The target is an archaeal Thil AANH domain-containing protein, or possibly one domain of it.

Target sequence: MPPGVEGRVVALFSGGVDSAVASWMMMRRGCEVIPVHLDPGDFGAGEGIERAEEVASFLQRYQRNFKLKIIDHSEFLTDLIHLLRSVRLERYTCLLCKRRMYRIAEEVAREVKARGIVTGESLGQVASQTLDNLFVLDQAVNIPVFRPLIGFDKNEIEGWARGIGLYEICVSTENRCLAAPRRPSTRGDLEKILDLEQRLYGDRRQNHENG

Its site combines helices and loops, with exposed hydrophobic side chains set among charged ones. The binder is a 63-residue minibinder with three helices.

Starting binder: MEKRKEFMKKEISKSEKKYGEEVKKEAAEIYLELFEILEEDPVDVEKFKKKHKELIELLEKGQ

In silico complex, binder last:
Amino acid sequence: MPPGVEGRVVALFSGGVDSAVASWMMMRRGCEVIPVHLDPGDFGAGEGIERAEEVASFLQRYQRNFKLKIIDHSEFLTDLIHLLRSVRLERYTCLLCKRRMYRIAEEVAREVKARGIVTGESLGQVASQTLDNLFVLDQAVNIPVFRPLIGFDKNEIEGWARGIGLYEICVSTENRCLAAPRRPSTRGDLEKILDLEQRLYGDRRQNHENG
Amino acid sequence: MEKRKEFMKKEISKSEKKYGEEVKKEAAEIYLELFEILEEDPVDVEKFKKKHKELIELLEKGQ
């Protein structure tokens, strides 16, 4: 039970079942979990921030200081979608979005001296949850990625959610990203991804370097 | 953990051949080890960090 800074982790927290159960499992294993919600703005279906805050409030019964950090992600998504449409690579939308979310979570982890980031990803639940994509995601950051759900199937994850009372709160409305492509990539190509990111970040980097 | 091992074998067979077969098998074994570390109570964060670094080094070499 590494309390405090030694066991601190930053969770990517959408407010959906997976992110909620993943956070809860890390808490149960003695970690202090700091939840970060990357707000997709108009690209998010349903009640986005309100749902995430409701789920986070419920989890405070397990960790009193479980207070949601909200970071705007909508400007990045706008730029990402424009770029990918211009080169007809929309199938990479979610993978590039996740790599950016990982990097934002890594930045928060550095600020709060966390030991790694937590995601609710598992393998084989949806078409885009593949080993090839995990390889690309793990290489986006220089910090450990904790995936407590990677070995659980849907029934197991929902069973945990129901057992602790989270399920109905998490499923009240959609958490779907409206920017998601119809046929997302299942076979991430790191070289192509790095090229696209260089074009994406190269356009945006100048303004905040003057501070 | 036999259920998890069989599942991971299935996911390896679906994976693209860009990485060599040995690299994919080693990465899958590391993912299973990482999962096992996360099931410890309490979790050993330093043990997890070291194993995760092995994964990253493997993936970087395998490209």

Every structure and binding effect here is computed by a predictive model rather than measured. Each variant is built on and compared with the parent, the best design so far. Residues labelled "target" belong to the target, and all others to the binder.

## Variant 1

Does R4L+Y31L+L59I impair binding to the target? No; predicted binding is left about intact, and the starting design remains the parent.

Y31 in helix 2 touches target L131, L134, F135 and I150 and hydrogen-bonds to target D138. Leucine, smaller and lacking a hydroxyl, keeps only target L134. L4 trades target F152 for target I150, and I59 loses target Q139. New contacts from F7 and E11 may compensate.

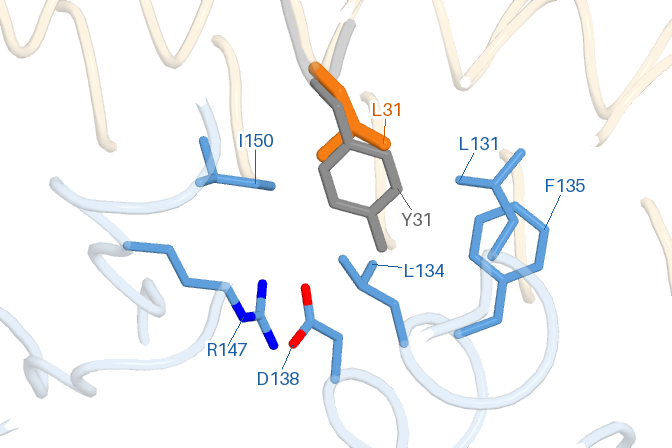
Y31L near target L131, L134 and D138, with the old side chain gray, the new one orange and target residues blue. These views use one predicted model apiece and draw its polar contacts as dashes; the text goes by what most predictions agree on, which may be fewer bonds.

## Variant 2

Any binding penalty from R4K+H52Y? None; it's a predicted bonus, and this variant becomes the parent.

K4 in helix 1 adds a salt bridge to target E156 and a hydrogen bond to the backbone of target G151, although K3 loses its salt bridges. Y52 in helix 3 gives up histidine's hydrogen bond to the target V145 backbone, but now rests against target D138 while still hydrogen-bonding to it. Either replacement could supply the gain.

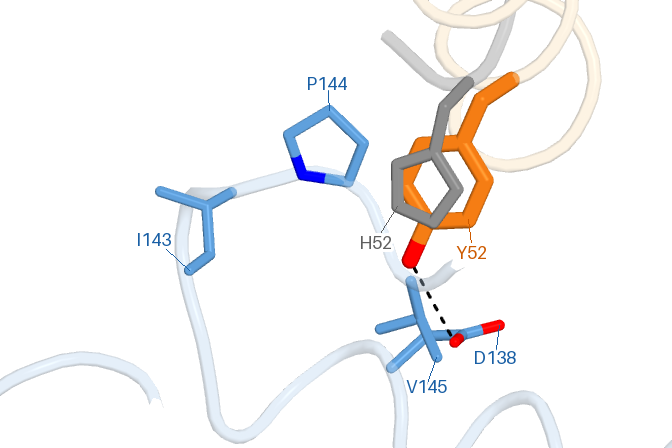
H52Y beside target D138, P144 and V145.

## Variant 3

Where does S15E+Y31L land relative to the parent? Far below it in predicted binding, with a different pose.

Loop residue S15 touches target L131, whereas E15 finds no lasting partner. Position 31 moves from target L131 and I150 to target F146. Y31L is tolerated in variant 1, so suspicion falls on placing glutamate near acidic target D132, though the parent also differs.

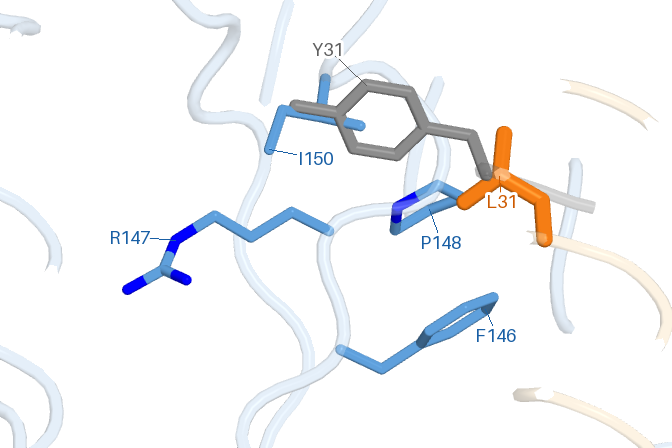
Y31L near target F146 and I150, with the old binder overlaid on the new pose.

## Variant 4

Does E39S+L59M weaken or strengthen binding? It is predicted to weaken it greatly.

In helix 2, the backbone of E39 hydrogen-bonds to target R29, which S39 only grazes. In helix 3, M59 keeps target F135 but trades hydrophobic target L131 for charged target D138, which I56 no longer touches. Loosening both helices together may explain the drop.

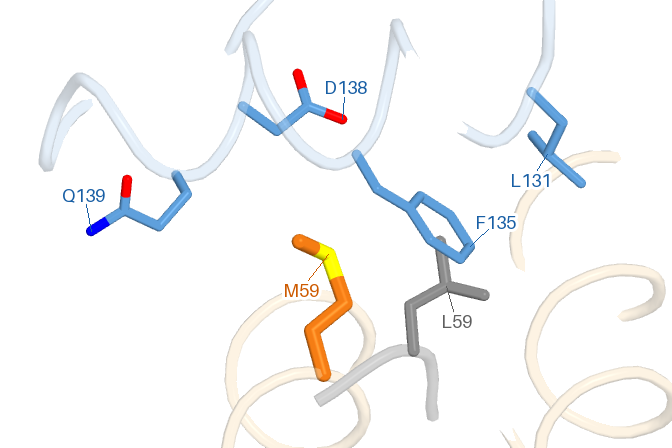
L59M among target L131, F135 and D138.

## Variant 5

What's the predicted effect of L38F+E46Y+E60A on binding? Negative, and strongly so.

L38 in helix 2 nestles among target M26, F146, R147 and P148. The binder now docks differently, with F38 against target V9, R115, G116 and P144, perhaps because the ring cannot fit leucine's niche. Uncharged Y46 forfeits the salt bridge to target R115, and A60 loses target F135.

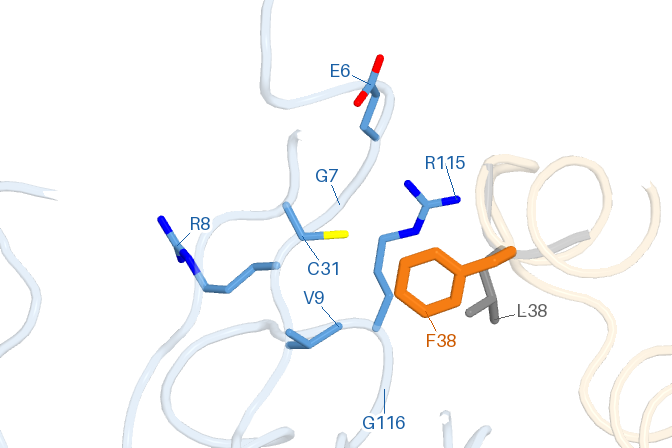
L38F near target V9, R115 and G116, with the old binder overlaid on the new pose.

## Variant 6

If we swap in M8F+V43I+E60K, does the binder hold on any differently? Yes, it is predicted to hold on better, and this becomes the parent.

In helix 1, M8 touches only target I150, while the F8 ring also covers target L123 and G151. Loop residue I43 keeps the backbone hydrogen bond to target R29 and reaches target M26, which L38 releases. K60 touches target F135 as glutamate does. Broader hydrophobic contact plausibly helps, but no replacement is tested alone.

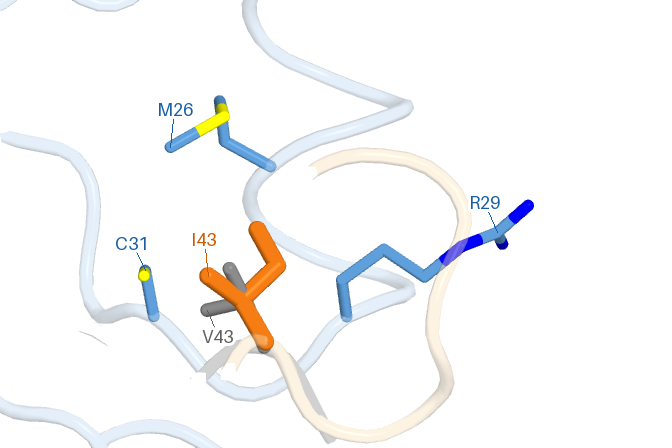
V43I beside target M26, R29 and C31.

## Variant 7

Does F7W+F35H+F48Y impair binding? No; modelled binding is essentially intact, and the parent stays.

The larger W7 ring in helix 1 spreads beyond target L123 and G151 to target G124, I150, F152 and D153. H35 loses target I150, while Y48 exchanges contact with target P144 for a hydrogen bond to the target V145 backbone. Gains and losses may cancel.

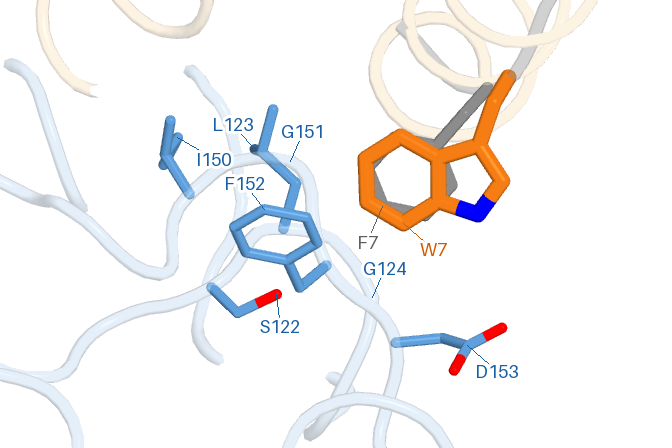
F7W near target L123, G151 and F152.

## Variant 8

Any binding penalty from F35E+I43R? Yes, a penalty is predicted.

F35 in helix 2 lies across target I150, G151 and F152, a nonpolar patch that charged E35 hardly reaches. R43 leaves target M26 and R29 for target G7 and G30, losing the backbone hydrogen bond. Either charge could be a poor substitute for a hydrophobic side chain.

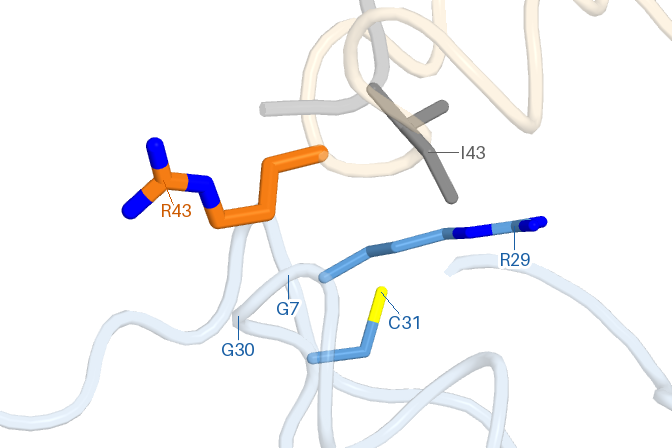
I43R near target G7, R29 and G30, with the old binder overlaid on the new pose.

## Variant 9

Where does K4R+L59F land relative to the parent? Below it, by prediction.

R4 retains lysine's polar bonds to target G151 and E156, and F59 retains leucine's partners, target L131 and F135. However, I56 and K60 both lose target F135, suggesting that the bulkier ring disturbs how helix 3 sits. A cost from arginine remains possible.

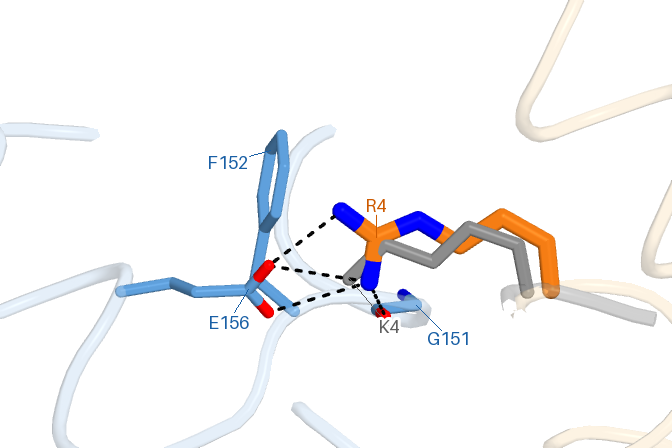
K4R beside target G151, F152 and E156.

## Variant 10

Does I43E+I56N weaken or strengthen binding? It weakens predicted binding sharply.

In the parent, I43 meets target M26 and R29, and I56 meets target F135 and D138. Making both side chains polar probably removes useful hydrophobic contact, but the variant cannot be placed reliably, so its contacts are unknown.

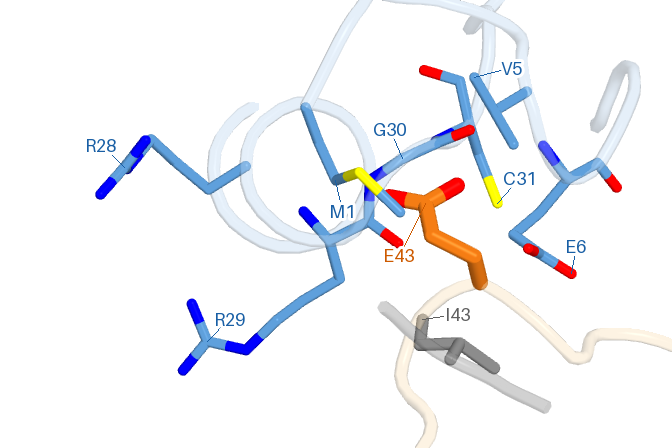
I43E near target R28, R29 and C31, with the variant overlaid on the parent's pose.

## Variant 11

What's the expected effect of E39Q+D41Q on binding? Neutral, so neither replacement is kept.

Q39 still hydrogen-bonds to target R29 and adds contact with target F152. In the adjoining loop, D41 leans on target R29, which Q41 merely brushes, possibly offsetting that addition.

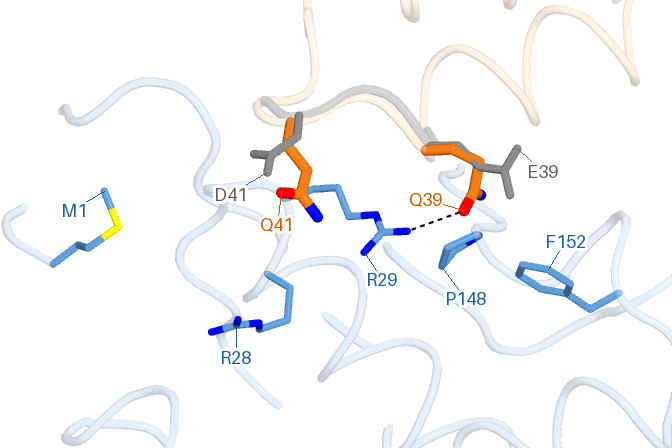
E39Q+D41Q near target R28, R29 and F152.

## Variant 12

If we swap in E40Q+I43F+K49T, does the binder hold on any differently? Yes, its predicted hold loosens.

F43 adds target C31 and F146 to isoleucine's contacts but loses the backbone hydrogen bond to target R29. Position 40 stays peripheral, and T49 keeps target P144 while removing a positive charge near target R115. These mixed changes do not clearly explain the decline.

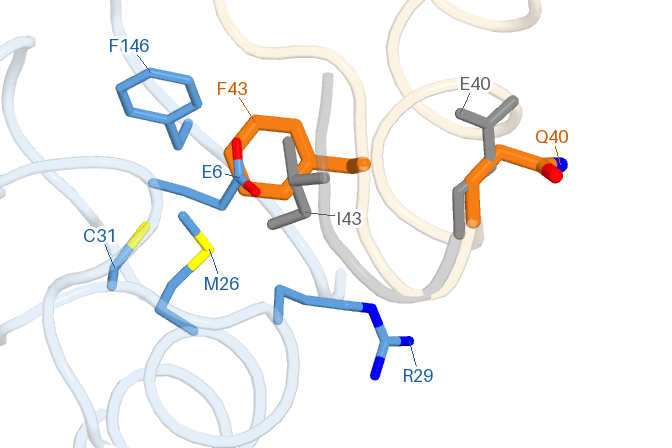
I43F+E40Q near target M26, R29 and F146.

## Variant 13

Does F8L+E40F impair binding? Yes, computed binding is impaired.

L8 keeps target L123 but loses target I150 and G151. The pose shifts, and K4 loses its polar bonds to target G151 and E156. Since position 40 scarcely meets target R29 before or after, the missing F8 ring is the likelier cause.

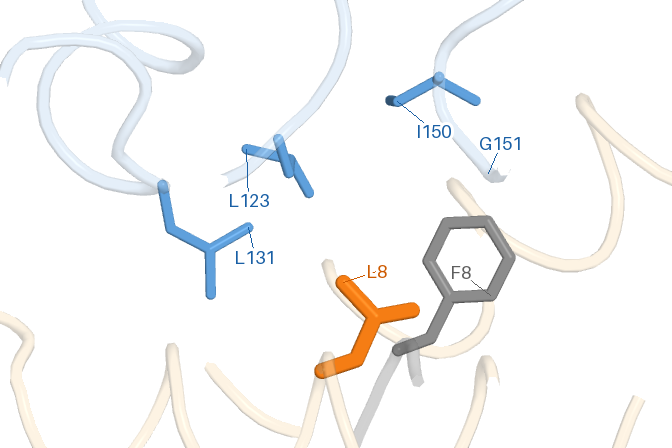
F8L beside target L123, I150 and G151.

## Variant 14

Any binding penalty from F8M+A27G+D41K? Yes, the prediction shows a penalty.

Like leucine, M8 retains only target L123. G27 loses alanine's contact with target L131 and may destabilize helix 2, while K41 puts a positive charge beside target R29. Each could contribute.

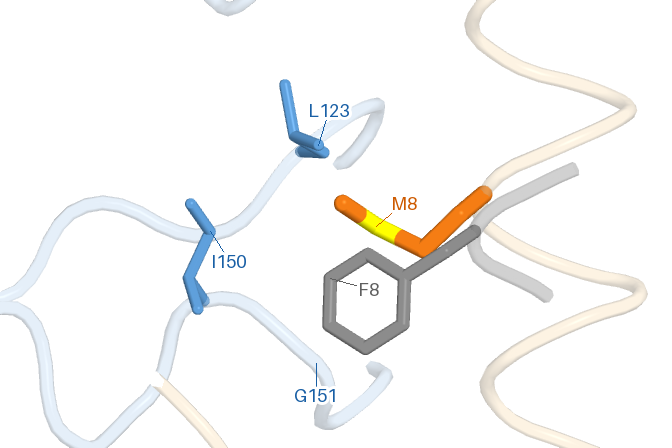
F8M beside target L123, I150 and G151.

## Variant 15

Where does E16K+E39Q+I43T land relative to the parent? About on par in predicted binding, so the parent stays.

K16 still touches target R187 but loses the backbone hydrogen bond to target D132. T43 moves from target M26 and R29 to target G7, G30 and C31, so the backbone bond at position 43 appears dispensable here. Compensation may come from P42, which now touches target M26 and R29, and from Q39, which adds hydrogen bonds to target R29 and the target P148 backbone.

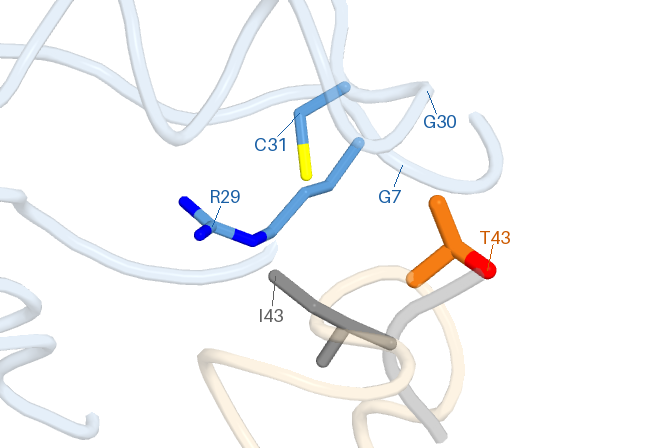
I43T near target G7, G30 and C31, with the old binder overlaid on the new pose.

## What the predictions favor

The best design is variant 6, carrying R4K+M8F+V43I+H52Y+E60K. Its modelled interface is confident, and its predicted binding is far better than the starting design's.

Final binder: MEKKKEFFKKEISKSEKKYGEEVKKEAAEIYLELFEILEEDPIDVEKFKKKYKELIELLKKGQ

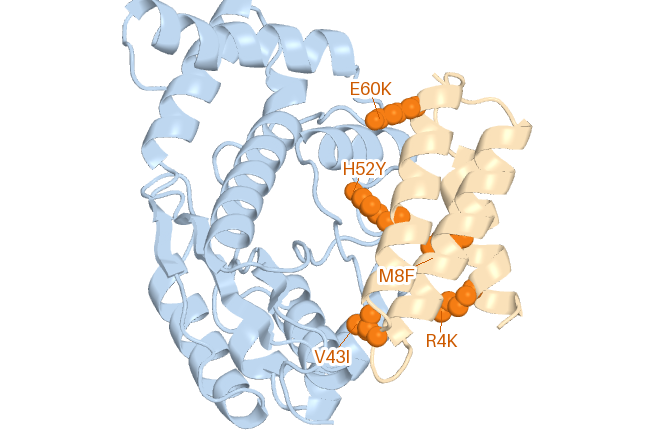
The final complex, with the target pale blue, the binder pale orange and side chains that differ from the start as orange spheres.

The predictions favor aromatic rings at binder positions 7, 8 and 35 over the patch formed by target L123 and I150 to F152, with K4 pairing with target E156. Mid-sized hydrophobic side chains suit position 38 against target F146 to P148, position 43 against target M26 and R29, and positions 56 and 59 around target F135. In helix 3, F48 and Y52 cover target P144 and V145, Y52 hydrogen-bonds to target D138, and E46 pairs with target R115.

Replacements to avoid include smaller side chains at 8, extra bulk at 38 or 59, charges at 15, 35 or 43, and a polar residue at 56. Each is tested only alongside other replacements, so these cautions remain inferences.